The target is a DUF3223 domain-containing protein from Streptomyces phaeochromogenes, with this sequence: MAKVWVGTREFPSKASVTAEYQRILAKYPGDAAAVPAGSQRVTGSDDEAFIRDLIASHPDIVEKTGSGIDHFEVRHYDFGTRGVCLVRTDGTDIDVSLPWSVKHLPTTPPQ

The starting design is an 83-residue minibinder: QSLLELLYEIFDDEEEREIILEILSEVAEEFYEKGGAEHVVEYLSLIDELVFEYFPKASEKKFNEYRSFLNKALLELIEEAEQ

The site combines exposed rings on the target (Phe79 in a loop, Pro99 and Trp100 in a helix) with polar and charged residues. From binder helix 3, Val41, Leu44 and Phe52 rest against target Gln22, Thr81 and Lys103, respectively. From helix 4, Glu60 hydrogen-bonds to target His58, Phe63 covers target Pro99 and Trp100, Arg67 also meets Pro99, and Lys72 and Leu75 lie against target Phe79.

All structures and binding changes described here are computed predictions, not experimental observations. Each step mutates the best design so far, called the parent, and is compared with it.

## Step 1: Position 48

Binder Asp48, which grazes target Thr18 and Pro99 from helix 3, is mutated to Tyr. Predicted binding is reduced, and the parent stays. The variant cannot be placed reliably on the target, so its contacts are unknown, but the ring may be too bulky here.

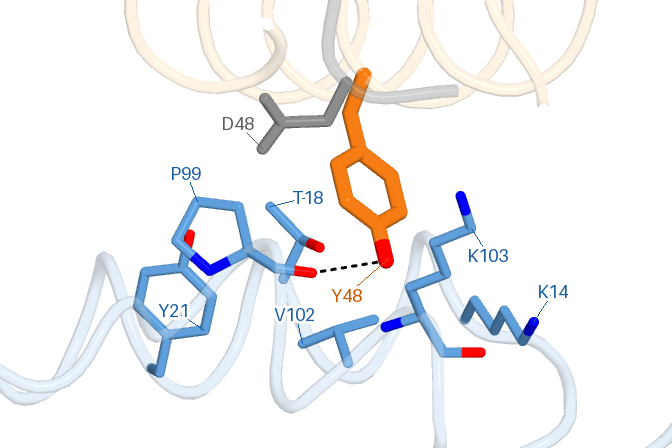
Binder Asp48 (gray) to Tyr (orange), with target residues including Thr18, Tyr21 and Pro99 in blue. The close-ups each come from a single predicted structure, whose polar contacts are dashed; the text counts only contacts that most of the models share.

## Step 2: Position 45

Ser45 to Arg changes a helix 3 residue in light contact with target Ala15 and Thr18. The modelled interface deteriorates, so the mutation is dropped. No dependable pose emerges; a long, charged side chain may fit poorly so near the target helix.

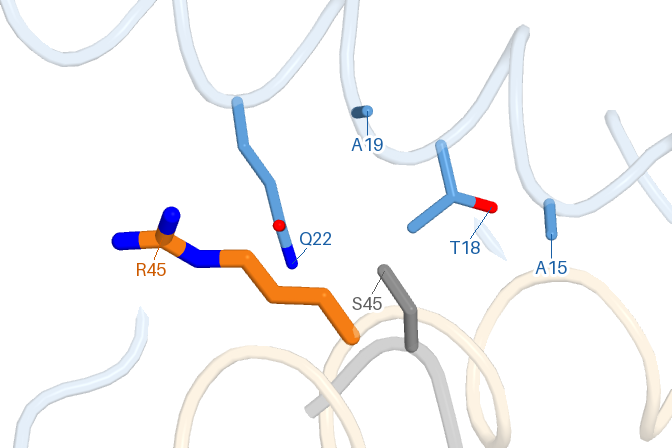
Ser45 to Arg, overlaid on the parent's pose, beside target Ala15, Thr18, Ala19 and Gln22.

## Step 3: Positions 33, 44, 52 and 65

Four binder mutations arrive together: Glu33 to Lys, Leu44 to Tyr, Phe52 to Asp and Glu65 to Lys. Leu44 sits against target Thr81 and Phe52 against target Lys103, while neither glutamate has a lasting contact. Predicted binding is improved, and all four pass into the new parent.

Asp52 stays against Lys103 and adds a salt bridge to it. Tyr44 only brushes target Gln22, the new lysines make no steady contact, and binder Leu6 replaces Leu75 in packing against target Phe79. Pairing opposite charges is a plausible source of the gain, though no mutation is tested alone.

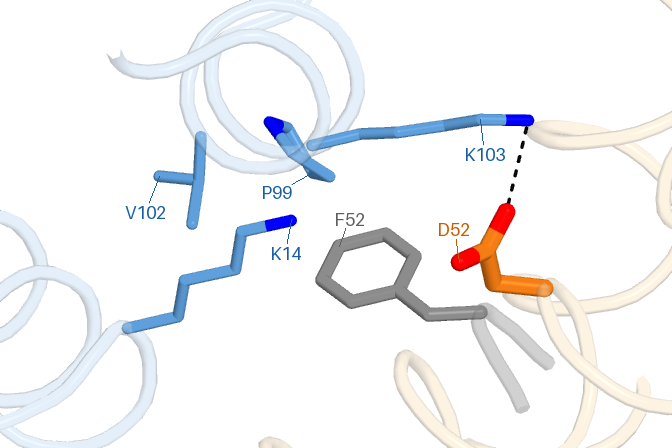
Phe52 to Asp, with target Lys14, Pro99, Val102 and Lys103.

## Step 4: Position 54

Binder Tyr54, a helix 3 residue with no stable target contact, becomes Asn. Predicted binding is essentially unchanged, and the parent is retained. Asn54 does not engage the target either, which probably explains the indifference.

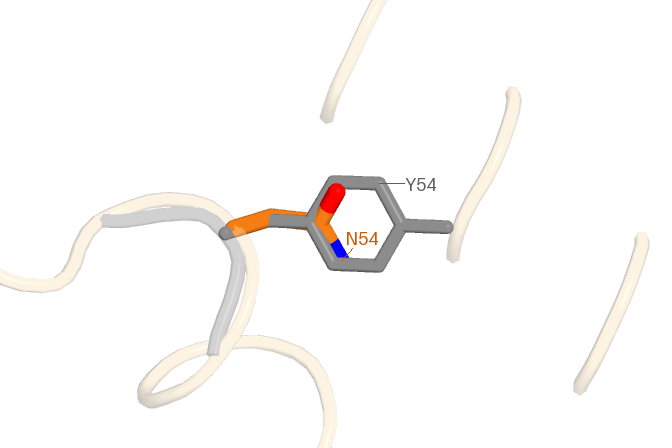
Tyr54 to Asn, with no target residue near enough to be drawn.

## Step 5: Position 52

Asp52 to His replaces the binder's salt-bridge partner for target Lys103. The modelled interface deteriorates sharply, and Asp52 stays. The variant has no trustworthy pose, but histidine lacks a negative charge, so this single mutation suggests that the charge pair matters in this parent.

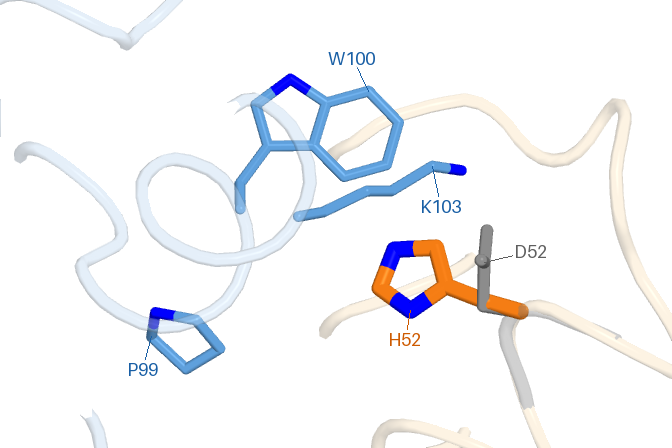
Asp52 to His, overlaid on the parent's pose, near target Pro99, Trp100 and Lys103.

## Step 6: Positions 52, 63, 64 and 75

This step combines Asp52 to Asn, Phe63 to Val, Asn64 to Gln and Leu75 to Ile. In the parent, Asp52 pairs with target Lys103, Phe63 covers target Pro99 and Trp100, Asn64 hydrogen-bonds to target Ser97, and Leu75 skims target Phe79.

Predicted binding is greatly reduced, and the set is discarded. The binder's placement becomes uncertain. Neutralizing Asp52 and removing the Phe63 ring are both likely costs, but their effects cannot be separated.

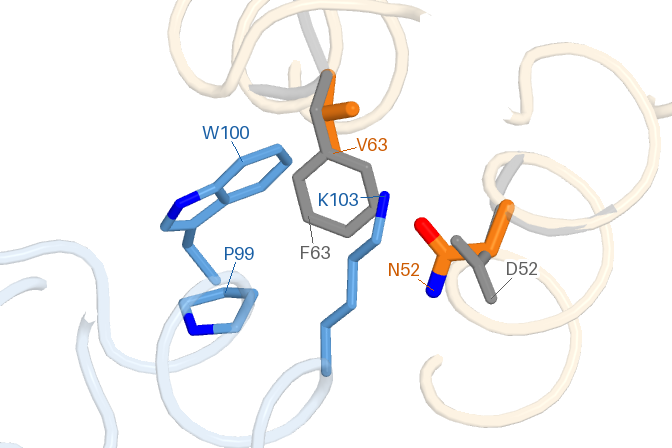
Phe63 to Val and Asp52 to Asn, overlaid on the parent's pose, with target Pro99, Trp100 and Lys103.

## Step 7: Positions 58, 59, 60 and 63

The mutations are Ala58 to Phe, Ser59 to Phe, Glu60 to Leu and Phe63 to Met. The first two, in a binder loop, lightly touch target Trp100, against which Glu60 and Phe63 both pack. Phe63 also meets target Pro99, and Glu60 hydrogen-bonds to target His58 while lying near the like-charged target Asp60.

The modelled interface deteriorates severely, leaving the parent in place. No reliable pose is found. Any relief of charge repulsion may be outweighed by losing the hydrogen bond, altering the packing or crowding the loop.

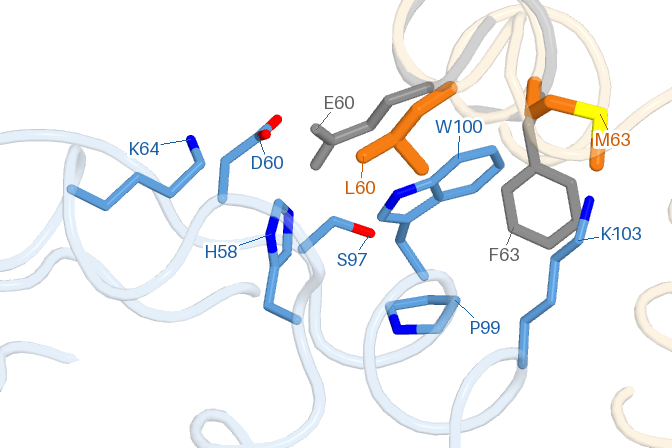
Glu60 to Leu and Phe63 to Met, overlaid on the parent's pose, near target His58, Asp60, Pro99 and Trp100.

## Step 8: Position 10

In binder helix 1, Ile10 just reaches target Phe79 and is mutated to Ser. Predicted binding is greatly improved, and this variant becomes the parent.

Although smaller, Ser10 packs against Phe79. Elsewhere, binder Val41 gains contact with target Thr18, and binder Ser68 settles against target Thr81 and hydrogen-bonds to it. Removing the branched side chain may let the whole binder seat more closely.

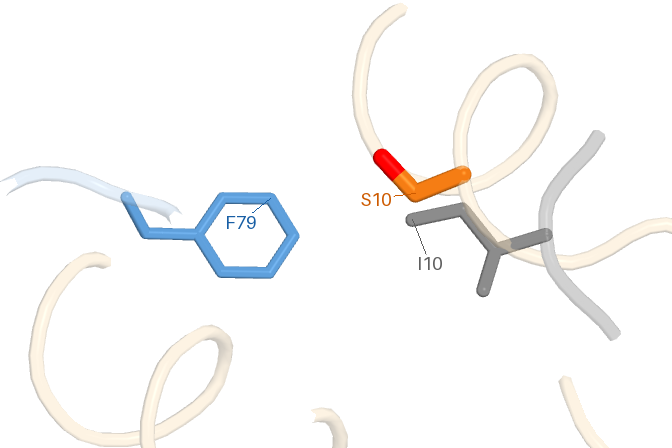
Ile10 to Ser, beside target Phe79.

## Step 9: Position 67

Binder Arg67, which leans on target Pro99, becomes Pro. The modelled interface deteriorates markedly, and the mutation is rejected. There is no dependable pose to inspect, but proline cannot donate a backbone hydrogen bond and probably distorts helix 4, which carries much of the interface.

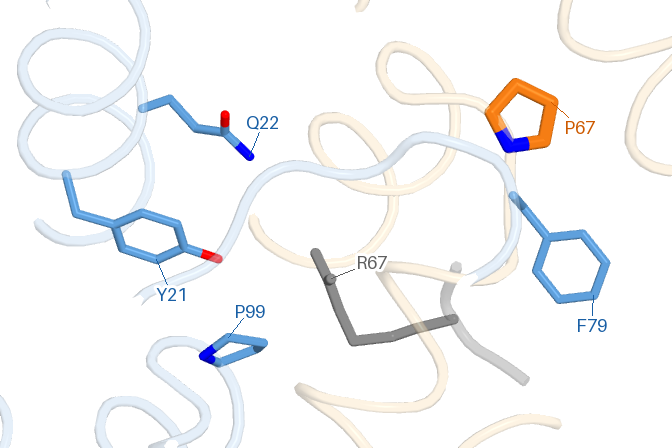
Arg67 to Pro, overlaid on the parent's pose, with target Tyr21, Gln22, Phe79 and Pro99.

## Step 10: Positions 49, 52, 67 and 69

Glu49 to Tyr, Asp52 to Leu, Arg67 to Asn and Phe69 to Leu are made together. Glu49 grazes target Met1, Asp52 pairs with target Lys103, Arg67 meets target Pro99, and Phe69 rests on target Phe79.

Predicted binding is strongly reduced, so none is kept. The variant's position on the target is unresolved. Leucine cannot form the salt bridge, and the smaller residues at 67 and 69 may give up packing.

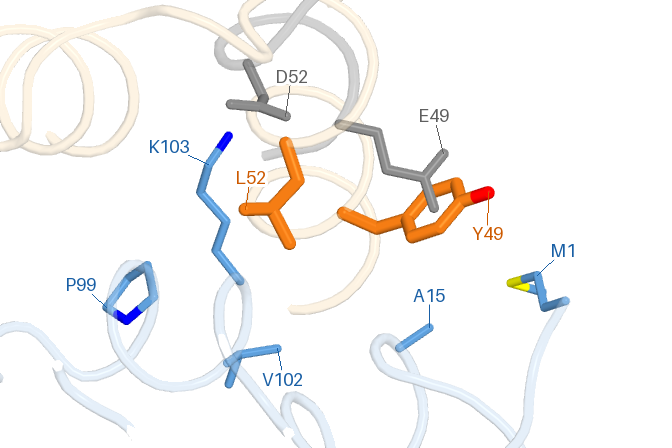
Asp52 to Leu and Glu49 to Tyr, near target Met1, Ala15, Pro99 and Lys103.

## Step 11: Position 52

Binder Asp52, still paired with target Lys103, is mutated to Arg. Predicted binding is much reduced, and the parent stands. Although the variant cannot be placed with confidence, a positive charge facing lysine should repel it. Together with step 5, this points to a preference for negative charge here.

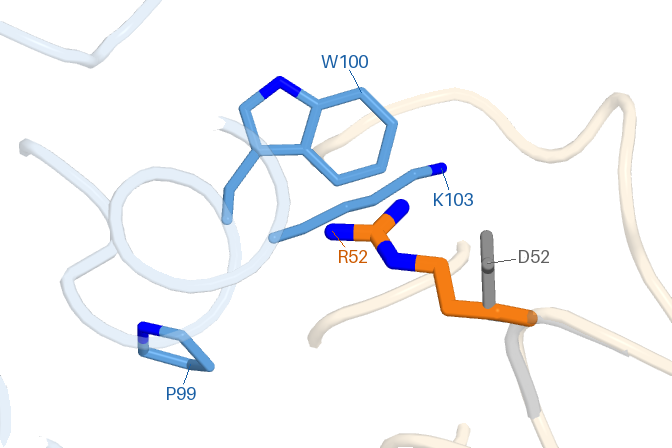
Asp52 to Arg, overlaid on the parent's pose, beside target Pro99, Trp100 and Lys103.

## Step 12: Positions 45, 49, 60 and 72

The binder receives Ser45 to Ala, Glu49 to Val, Glu60 to Gln and Lys72 to Ile. Ser45 lies against target Ala15, Glu49 brushes target Met1, and Lys72 rests on target Phe79. Glu60 now hydrogen-bonds to target His58 and the Ser97 backbone, contacts target Trp100, and forms a salt bridge with target Lys64.

The modelled interface deteriorates heavily, and the set is dropped. No convincing pose results. Glutamine would forfeit the salt bridge, though the other mutations may contribute too.

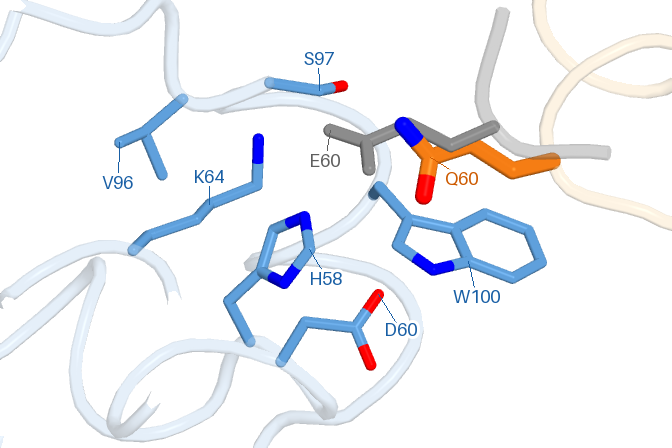
Glu60 to Gln, among target His58, Asp60, Lys64, Ser97 and Trp100.

## Step 13: Positions 48, 58, 64 and 69

This variant carries Asp48 to Glu, Ala58 to Leu, Asn64 to Met and Phe69 to Leu. Asp48 lightly touches target Tyr21 and Pro99, and Ala58 skims target Trp100. Asn64 hydrogen-bonds to target Ser97, while Phe69 packs against target Phe79. Predicted binding is reduced by a wide margin, and the parent remains.

Glu48 and Leu58 make only glancing contacts. Met64 lies against target Ser97 and Pro99 without the hydrogen bond. Leu69 lets go of Phe79, as do binder Leu6 and Ser10, although Leu75 moves onto it; binder Glu60 also loses its packing against Ser97. The missing hydrogen bond and thinner cover around Phe79 are plausible causes.

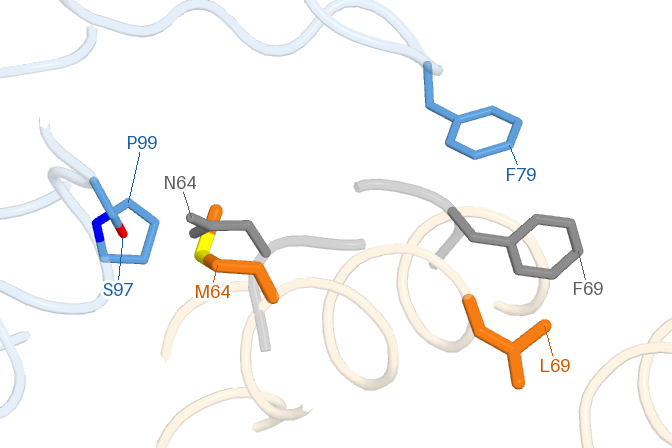
Asn64 to Met and Phe69 to Leu, with target Phe79, Ser97 and Pro99.

## Step 14: Position 71

Asn71 to Gly removes a helix 4 side chain that only grazes target Thr81. The modelled interface deteriorates greatly, so Asn71 is retained.

Gly71 brushes target Gln22, and binder Phe63 gains contact with target Lys103. However, binder Val41 loses its packing against target Thr18 and Ala19, as does Asp52 against Lys103. Glycine favors helices poorly and may loosen helix 4, shifting distant contacts.

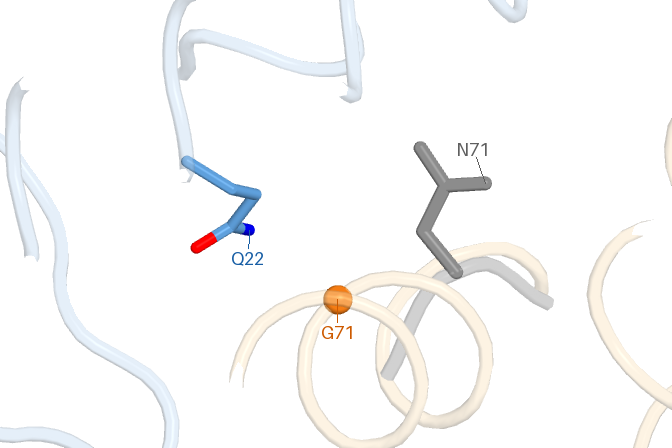
Asn71 to Gly near target Gln22, with the parent overlaid on the variant's pose.

## Step 15: Position 49

Binder Glu49, in faint contact with target Met1, becomes Gln. Predicted binding is sharply reduced, and the mutation is set aside. Gln49 has no steady target contact, and binder Ser68 loses its hydrogen bond and packing with target Thr81. The charge may matter, but the local contacts do not explain so large an effect.

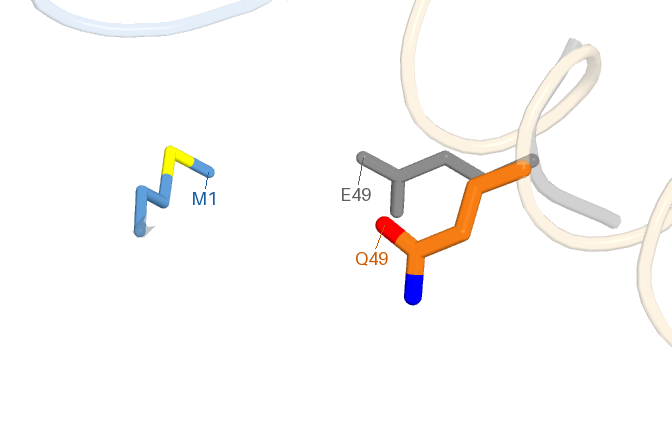
Glu49 to Gln, beside target Met1.

## Step 16: Position 67

Arg67 to Phe changes a helix 4 residue lying against target Pro99. The modelled interface improves, and the mutation is kept.

Phe67 packs against both Pro99 and target Thr18. Binder Val41 shifts from target Thr18 and Ala19 to Ala15 and Ser16, and binder Tyr44 takes over from Ser45 at Ala15. A rigid aromatic ring probably covers the proline ring and the threonine methyl group better than a flexible, charged chain does.

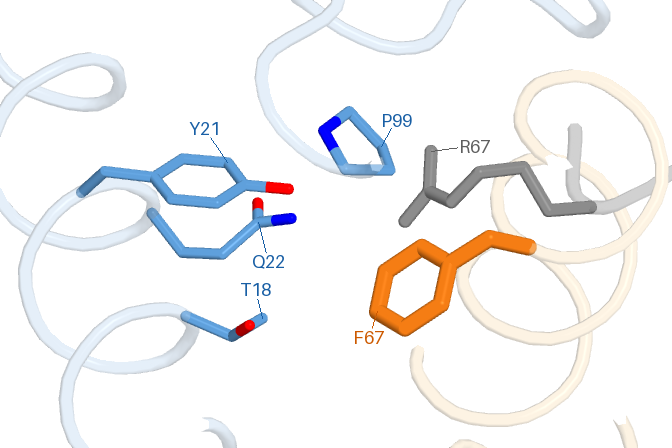
Arg67 to Phe, with target Thr18, Tyr21, Gln22 and Pro99.

## The final design

The best design overall comes from step 16: QSLLELLYESFDDEEEREIILEILSEVAEEFYKKGGAEHVVEYYSLIDELVDEYFPKASEKKFNKYFSFLNKALLELIEEAEQ

It carries Ile10 to Ser, Glu33 to Lys, Leu44 to Tyr, Phe52 to Asp, Glu65 to Lys and Arg67 to Phe. Predicted binding is greatly improved over the start, and the interface is modelled with confidence.

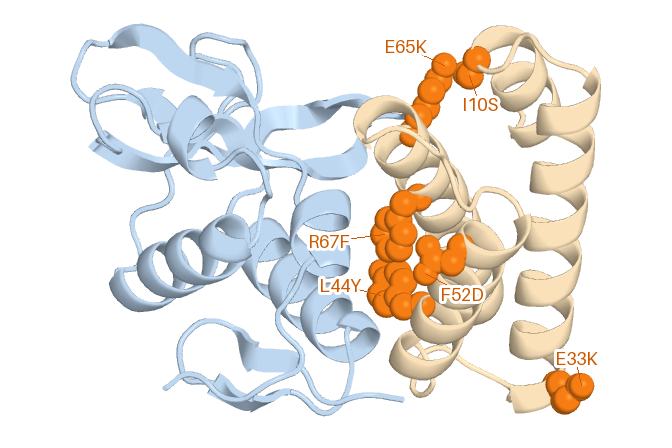
The final complex, with the target pale blue, the binder pale orange and side chains that differ from the start as orange spheres.

## What the target wants

The predictions favor a binder whose helix 4 presents aromatic rings: Phe63 against target Pro99, Trp100 and Lys103, and Phe67 against target Thr18 and Pro99. They also favor surrounding target Phe79, here with binder Leu6, Ser10, Phe11, Lys65, Ser68, Phe69 and Lys72, with small serine preferred to isoleucine at position 10. Binder Val41 and Tyr44 cover the target helix around Ala15.

Among polar contacts, the best supported is binder Asp52 opposite target Lys103. Binder Glu60 at target His58 and binder Asn64 at target Ser97 also look worth keeping, although, like Phe63 and Phe69, they are only mutated in combinations.

The predictions disfavor His or Arg at binder position 52, bulky replacements at 45 and 48, and helix breakers at 67 and 71. Light contact does not make a position free to change: replacing either Glu49 with Gln or Asn71 with Gly greatly reduces predicted binding.